# Mutating a nanobody against a PemK/MazF family toxin

The starting design is a nanobody that meets a bacterial type II toxin of the PemK/MazF family mainly through CDR3, with help from CDR1 and CDR2. All structures and binding outcomes here come from prediction, not measurement. Numbering is sequential along each chain, not by an antibody scheme.

Target: MTNYNPGDIVLAPFPFSDLKTKKLRPVLVLANIVFDKKRRLYPVAMVTSQIDSGFIEGDTLLEDWEKSGLLYPSKVRLGKLVTIEHEIIVKKIGTLSSNDSINISRSLKKIFQSWL

Starting design: QVQLQESGGGLVQAGGSLRLSCAASGRTFDILKMGWFRQAPGKEREFVAAVRWSYGITYYADSVKGRFTISRDNAKNTVFLQMNSLKPEDTAVYYCAGEVIIPADQDYELHIYWGKGTQVTVSS

Predicted structure:
């Protein structure tokens, strides 16, 4: 069983509850949570190629999107979080660059500052 | 669009060998797996063998284990089926199938593609 790590960019069906859909969306893995010995949960943030769409607090442009395996210029929407199970993930396509990781970390800290 | 093109079918005597090839062409983002199914006249299409692209893990139907070997060439997006010790019951149309991620409208889509099939005939 391949585990996914924070910073990985993976493809999952969209909507996440519809496993028969042909549509896949990239998501950014934020954490790897051990649910029990055989199951893992992954809090993820939506990745979108609609970079000109309206701003939501936590939107973070991926400067190195191509190096991270994405086909399109993309941003991460840290205001759109969901937790998915391991079997939902279709494929890992890449991982954040160091520069993008710093920017994501900064944005996460800003969003969650009341708890940190 | 992705197209799968089989080759290598034909007529062979029992105990003989054939090597099938299937190449994927067209715009792909990633191939998840490719493999082979077969259909004999009057029967349902059945699984033969498959390979997962990323790590090369192979799967075989029980009826072909030890006789058939599937392999791939990543650079050419091509899968091969080496068929040894052929039996008359292996006679069928062999179809290549691929589970492929393609780019689509600023997103990604998962599709299953099928080849047109290639006839394999094993004479007694």
């Amino acid at each position: 069983m391949t585990n996914y790590n924070p910073g990985d960019i993976v493809l999952a069906p969209f909507p996440f509850s519809d496993l028969k859909t042909k549509k896949l969306r990239p998501v950014l893995v934020l954490a790897n949570i051990v649910f029990d010995k055989k199951r893992r949960l992954y809090p993820v943030a939506m990745v979108t190629s609609q970079i000109d769409s309206g701003f939501i607090e936590g939107d973070t442009l991926l400067e190195d999107w191509e190096k991270s395996g994405l086909l399109y210029p993309s941003k991460v929407r840290l205001g759109k979080l969901v937790t998915i199970e391991h079997e939902i993930i279709v494929k890992k396509i890449g991982t954040l660059s160091s520069n993008d990781s710093i920017n994501i970390s900064r944005s996460l800290k800003k969003i969650f500052q009341s708890w940190l | 669009q992705v197209q799968l093109q089989e080759s290598g079918g034909g007529l062979v005597q029992a105990g003989g060998s054939l090597r099938l090839s299937c190449a994927a062409s067209g715009r792909t983002f990633d191939i998840l797996k490719m493999g082979w199914f077969r259909q004999a006249p009057g029967k349902e299409r059945e699984f033969v063998a498959a390979v997962r692209w990323s790590y090369g893990i192979t799967y075989y139907a029980d009826s072909v284990k030890g006789r058939f070997t599937i392999s791939r060439d990543n650079a050419k997006n091509t899968v091969f089926l080496q068929m040894n010790s052929l039996k008359p019951e292996d006679t069928a149309v062999y179809y290549c199938a691929g589970e492929v991620i393609i780019p689509a409208d600023q997103d990604y889509e998962l599709h299953i593609y099928w080849g047109k099939g290639t006839q394999v005939t094993v004479s007694s």

In CDR3, Ile101 and Tyr108 rest on a hydrophobic strand surface that includes target Leu11 and Leu24, while Asp107 forms a salt bridge with target Arg25. In CDR1, Phe29 lies against target Leu71 and Ile93, and Asp30 pairs with target Lys91. This design is the first lead, and mutated positions always belong to the nanobody.

## Trial 1: isoleucine at 29, glutamate at 54

Versus the current lead, a variant with isoleucine in place of Phe29 and glutamate in place of Ser54 is predicted to bind far worse. It cannot be placed reliably on the target. The mutations remove the CDR1 ring touching target Leu71 and Ile93 and the CDR2 serine hydrogen-bonded to target Lys91; either could matter.

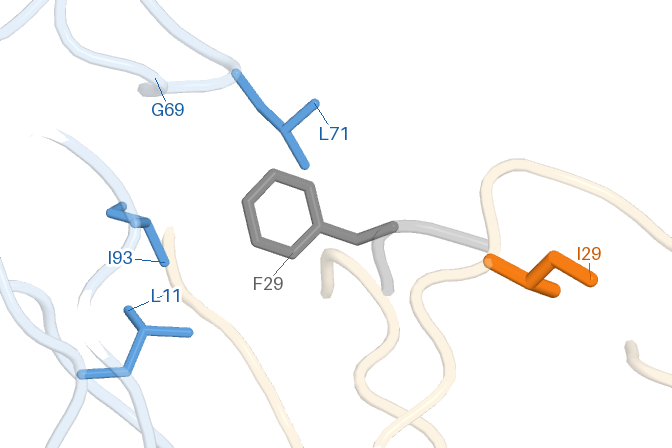
Isoleucine (orange) in place of Phe29 (gray), overlaid on the earlier pose near target Leu71 and Ile93 (blue). Dashes in these pictures mark polar contacts in a single prediction; the text follows the consensus of the predictions, so the two can differ.

## Trial 2: tryptophan at 30, aspartate at 55

Introduced together, tryptophan in place of Asp30 and aspartate in place of Tyr55 improve predicted affinity. Trp30 gives up the salt bridge to target Lys91 but spreads across target Leu11, Leu71, Lys91 and Ile93. Nanobody Phe29 and Ser54 lose their contacts, while Thr28, Leu32 and Ile101 gain some.

Covering this largely nonpolar patch plausibly outweighs an ion pair. Position 55, in CDR2, has no lasting contact before or after, though its contribution is not isolated. Both mutations are carried forward as the current lead.

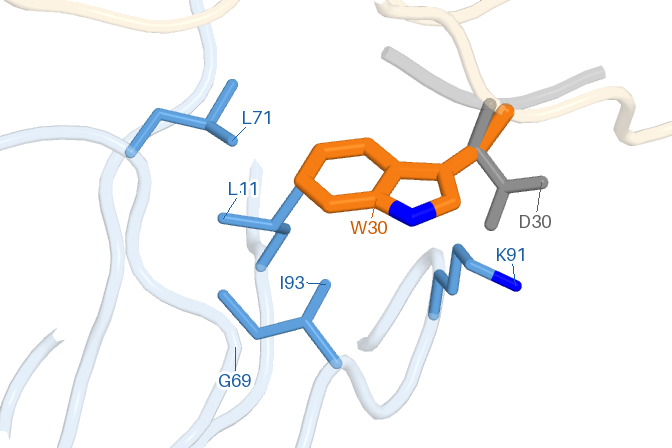
Tryptophan in place of Asp30, with target Leu11, Leu71, Lys91 and Ile93.

## Trial 3: tryptophan at 108, valine at 110

With tryptophan in place of Tyr108 and valine in place of Leu110, affinity is estimated to be far below the current lead's. Trp108 reaches target Leu70 and Ile93 but loses target Tyr72 and the hydrogen bond to the target Leu71 backbone. Val110 adds contact with target Leu24. CDR1 loses contacts too, suggesting that the larger ring disturbs its neighbours.

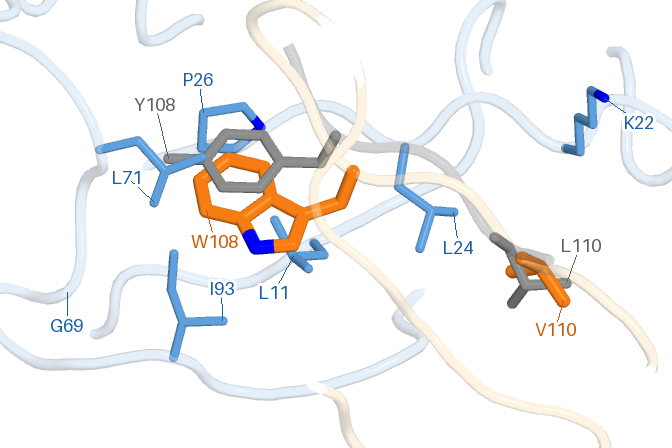
Tryptophan in place of Tyr108 and valine in place of Leu110, with target Leu24, Leu71 and Ile93.

## Trial 4: histidine at 106, glutamine at 107

Against the current lead, histidine in place of Gln106 with glutamine in place of Asp107 is predicted to bind worse. His106 still engages target Ser49 and Tyr72. Neutral Gln107 touches target Lys23 but forfeits the salt bridge to target Arg25 and the backbone hydrogen bond to target Tyr72, a likely cost. CDR1 also sheds contacts.

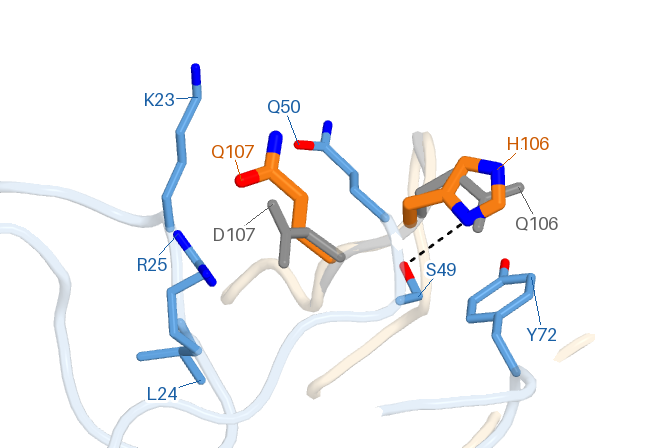
Histidine in place of Gln106 and glutamine in place of Asp107, with target Arg25, Ser49 and Tyr72.

## Trial 5: phenylalanine at 108, isoleucine at 110

Introducing phenylalanine in place of Tyr108 and isoleucine in place of Leu110 severely compromises predicted affinity. Phe108 keeps most of the hydrophobic contacts but loses target Tyr72 and, lacking a hydroxyl, the bond to the target Leu71 backbone. Ile110 gains target Leu24, while CDR1 loosens. The hydroxyl may help hold the ring in position.

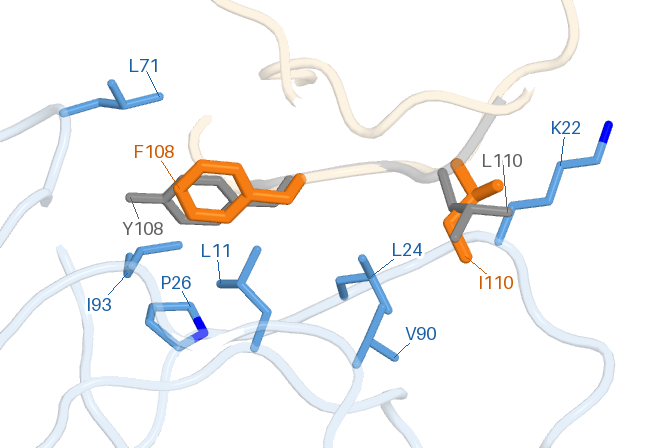
Phenylalanine in place of Tyr108 and isoleucine in place of Leu110, with target Leu24, Pro26 and Leu71.

## Trial 6: tryptophan at 101, valine at 108

The variant with tryptophan in place of Ile101 and valine in place of Tyr108 has a much lower estimated affinity than the current lead. No dependable binding position emerges. Both original residues cover target Leu11 and Leu24, and a bulky ring at one position probably cannot make up for a short side chain at the other.

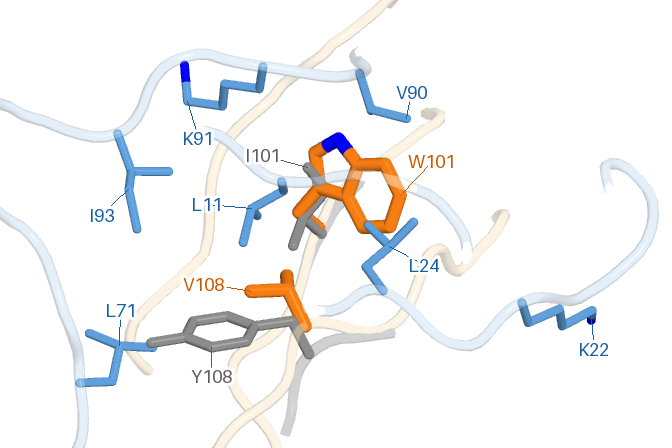
Tryptophan in place of Ile101 and valine in place of Tyr108, overlaid on the earlier pose near target Leu11 and Leu24.

## Trial 7: leucine at 101, arginine at 106

Versus the current lead, leucine in place of Ile101 with arginine in place of Gln106 is expected to bind far worse. Its placement is uncertain. Leucine branches differently and may fit poorly against target Leu11, Leu24 and Lys91. Arginine, replacing a residue beside target Ser49 and Tyr72, brings positive charge to an already basic site.

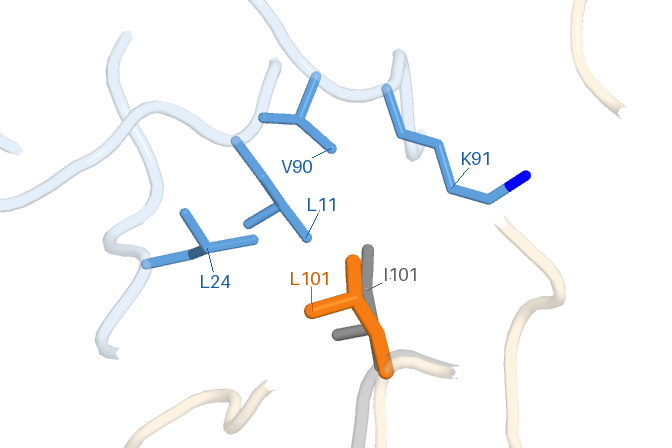
Leucine in place of Ile101, with target Leu11, Leu24 and Lys91.

## Trial 8: arginine at 28, valine at 101

Arginine in place of Thr28 and valine in place of Ile101 together give a sharply reduced predicted affinity. In CDR1, Arg28 keeps contact with target Leu71 and adds a hydrogen bond to its backbone. The shorter Val101 retains target Leu24 but loses Leu11 and Lys91, perhaps leaving a gap. Nanobody Asp107 and Tyr108 also let go of target Tyr72.

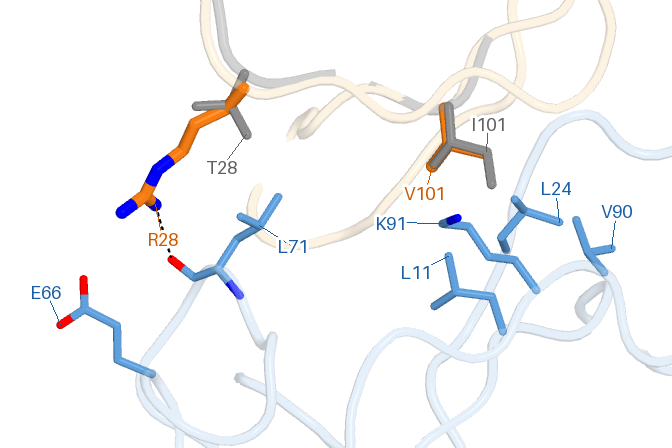
Arginine in place of Thr28 and valine in place of Ile101, with target Leu11, Leu24 and Leu71.

## Trial 9: tyrosine at 30 and 32

With tyrosine in place of both Trp30 and Leu32, estimated affinity is far lower than the current lead's. The complex cannot be modelled with confidence. Tyrosine may cover less of Trp30's patch, or crowd target Val90 and Lys91, where Leu32 sits.

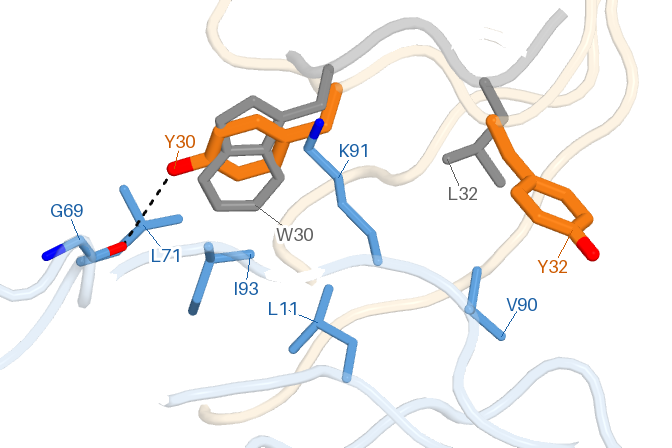
Tyrosine in place of Trp30 and Leu32, with target Leu71, Val90, Lys91 and Ile93.

## Trial 10: valine at 101 and 110

Compared with the current lead, valine in place of both Ile101 and Leu110 is predicted to bind much worse. Val101 again loses target Leu11 and Lys91, while Val110 keeps the backbone bond to target Lys22 and gains target Leu24. With no losses elsewhere, isoleucine's extra carbon looks important, although valine at 110 may share the blame.

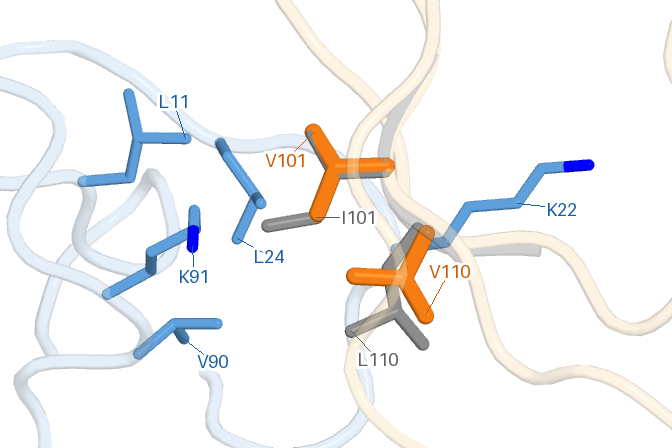
Valine in place of Ile101 and Leu110, with target Leu11, Lys22, Leu24 and Lys91.

## Trial 11: valine at 104, glycine at 106

Introduced into CDR3, valine in place of Ala104 and glycine in place of Gln106 raise predicted affinity. Val104 keeps its backbone hydrogen bond to target Tyr72. Gly106 preserves the backbone bond to target Ser49 and trades packing against Tyr72 for a backbone bond to it. Nanobody Glu109 gains a salt bridge with target Lys22.

Glycine's flexibility may let the loop settle more closely, but neither mutation is tested alone. Both join the current lead.

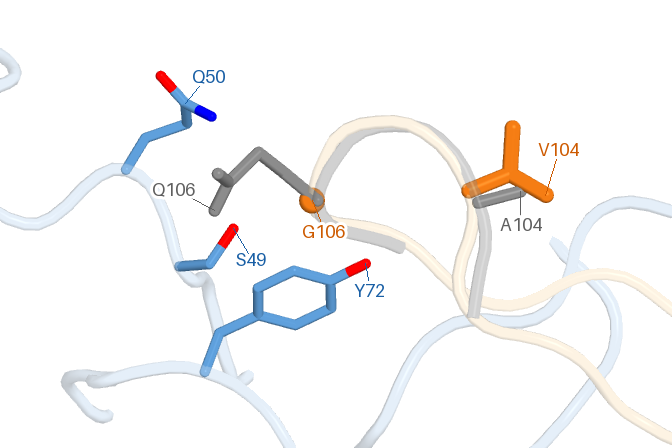
Valine in place of Ala104 and glycine in place of Gln106, with target Ser49 and Tyr72.

## Trial 12: glutamine at 103, asparagine at 106

The affinity of a variant with glutamine in place of Pro103 and asparagine in place of Gly106 is estimated to be far below the current lead's. Gln103 still touches target Leu71 and Tyr72, adding a hydrogen bond to the latter. Asn106, however, only grazes target Ser49, Gln50 and Tyr72, and nanobody Trp30 and Val104 lose contacts. Replacing both proline and glycine probably reshapes the loop.

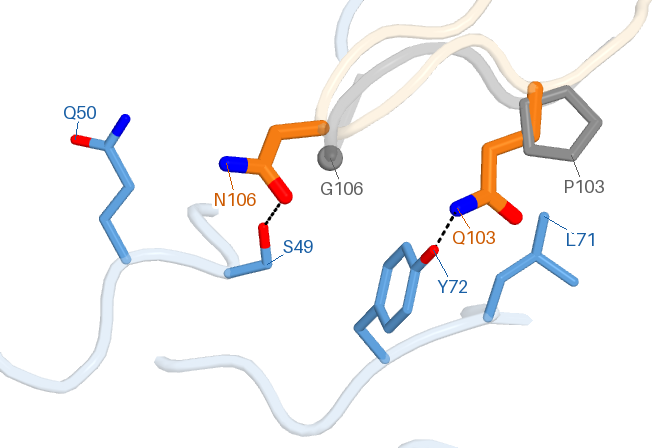
Glutamine in place of Pro103 and asparagine in place of Gly106, with target Ser49, Leu71 and Tyr72.

## Trial 13: threonine at 105, tyrosine at 110

Versus the current lead, threonine in place of Asp105 with tyrosine in place of Leu110 is modelled as binding far worse. Local contacts do not explain this: position 105 still skims target Tyr72, and 110 keeps its backbone bond to target Lys22. Nanobody residues 104, 106 and 107 lose their backbone bonds to Tyr72, suggesting a loop shift.

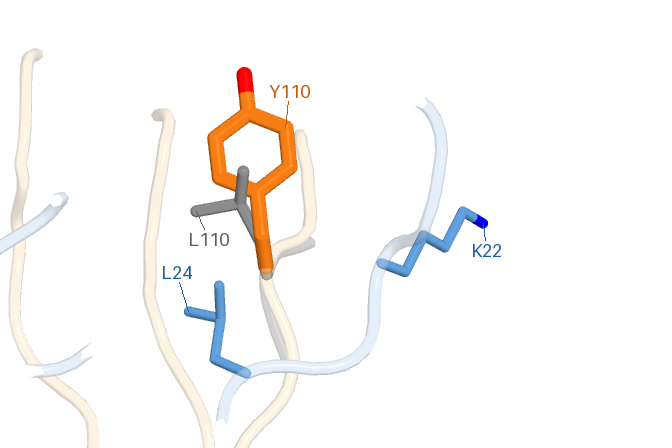
Tyrosine in place of Leu110, with target Lys22 and Leu24.

## Trial 14: leucine at 101, lysine at 109

Introducing leucine in place of Ile101 and lysine in place of Glu109 greatly compromises predicted affinity. No reliable arrangement is found. Glu109 forms salt bridges with target Lys22 and Lys23, which would be expected to repel lysine, and leucine may again be a poor fit.

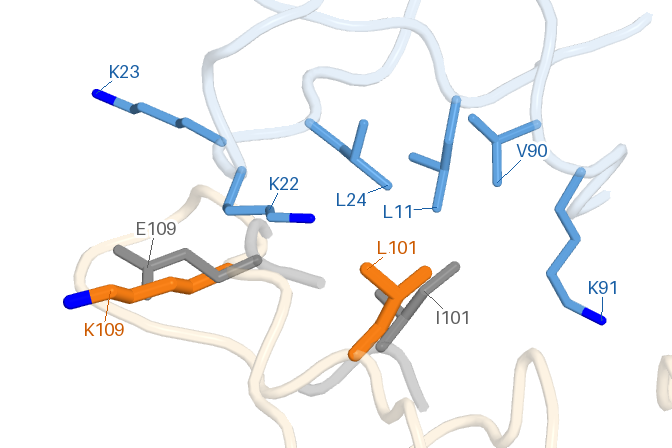
Leucine in place of Ile101 and lysine in place of Glu109, with target Lys22, Lys23 and Leu24.

## Trial 15: threonine at 107, methionine at 108

With threonine in place of Asp107 and methionine in place of Tyr108, estimated affinity falls far below the current lead's. The binding position is unresolved. Threonine cannot form the salt bridge to target Arg25, and methionine offers neither a ring for the hydrophobic surface nor a hydroxyl for the target Leu71 backbone.

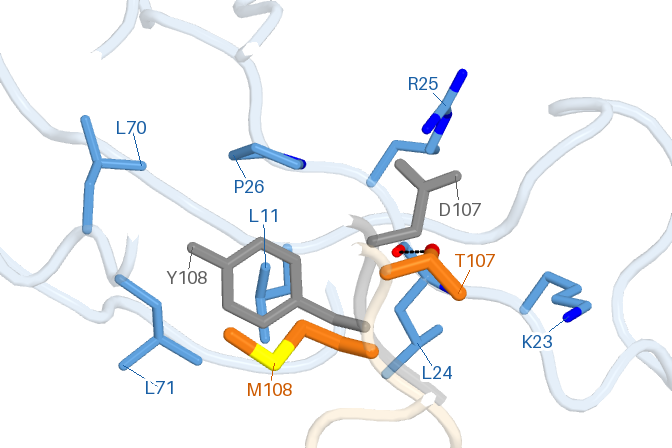
Threonine in place of Asp107 and methionine in place of Tyr108, with target Leu24, Arg25 and Leu71.

## Trial 16: serine at 105, aspartate at 109

Against the current lead, serine in place of Asp105 with aspartate in place of Glu109 is predicted to bind far worse. Asp109 keeps the salt bridge to target Lys23 but loses Lys22, perhaps for want of reach. Ser105 remains marginal, while nanobody Pro103 and Val104 lose target Tyr72 and Thr28 loses target Leu71.

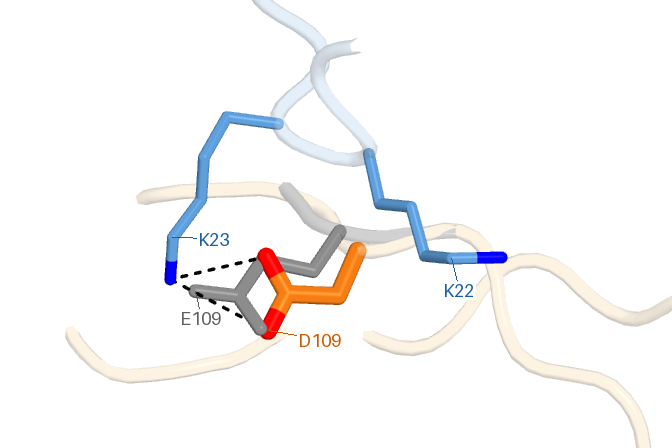
Aspartate in place of Glu109, with target Lys22 and Lys23.

## Trial 17: glutamate at 105, isoleucine at 108

Glutamate in place of Asp105 and isoleucine in place of Tyr108 together give a much poorer predicted affinity. The variant has no convincing placement. Asp105 hardly meets target Tyr72, so losing Tyr108's broad contact with target Leu11, Leu24, Pro26, Leu71 and Tyr72 is the likelier cause.

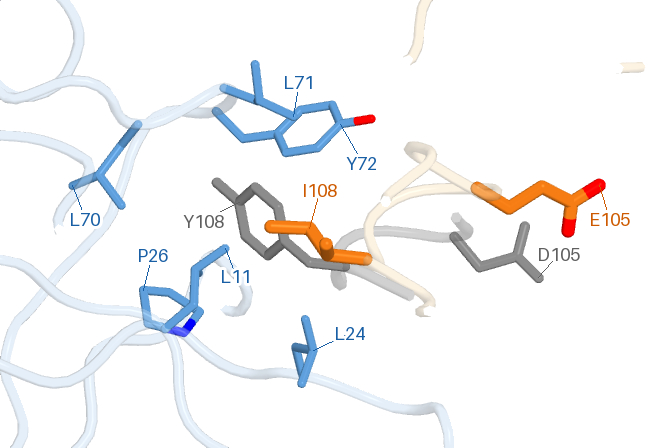
Glutamate in place of Asp105 and isoleucine in place of Tyr108, with target Leu24, Leu71 and Tyr72.

## The resulting design

The best design overall comes from trial 11 and carries Trp30, Asp55, Val104 and Gly106. It is predicted to bind better than the starting design, with moderate confidence in its interface.

Final design: QVQLQESGGGLVQAGGSLRLSCAASGRTFWILKMGWFRQAPGKEREFVAAVRWSDGITYYADSVKGRFTISRDNAKNTVFLQMNSLKPEDTAVYYCAGEVIIPVDGDYELHIYWGKGTQVTVSS

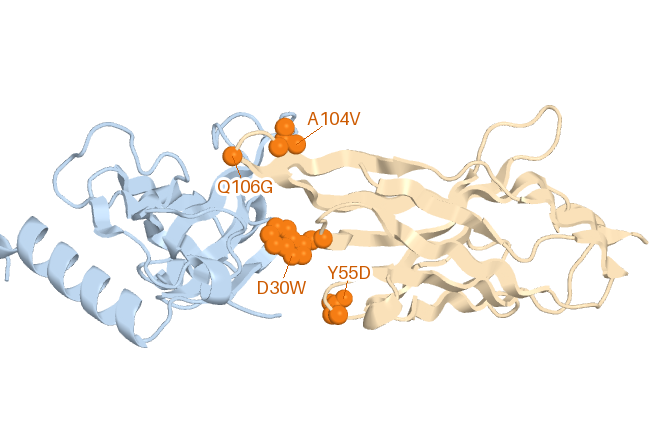
The final complex, with the target pale blue, the nanobody pale orange and side chains that differ from the start as orange spheres.

## What this target wants

Because the mutations come in pairs, preferences at single positions are inferences. The predictions favor covering target Leu11, Leu24, Leu71 and Ile93 with a closely fitted hydrophobic group: tryptophan at nanobody position 30, isoleucine at 101 and tyrosine, with its hydroxyl, at 108.

Around that core, they favor aspartate at 107 for target Arg25 and glutamate at 109 for target Lys22 and Lys23. Pro103, Val104 and Gly106 appear to suit a loop whose backbone bonds to target Ser49 and Tyr72.

They disfavor removing or reversing those negative charges, loosening the loop from target Tyr72, and even conservative replacements at 101 or 108. Every variant altering Asp105 or Leu110 also fares poorly in prediction, so a side chain with little direct contact is not necessarily safe to change.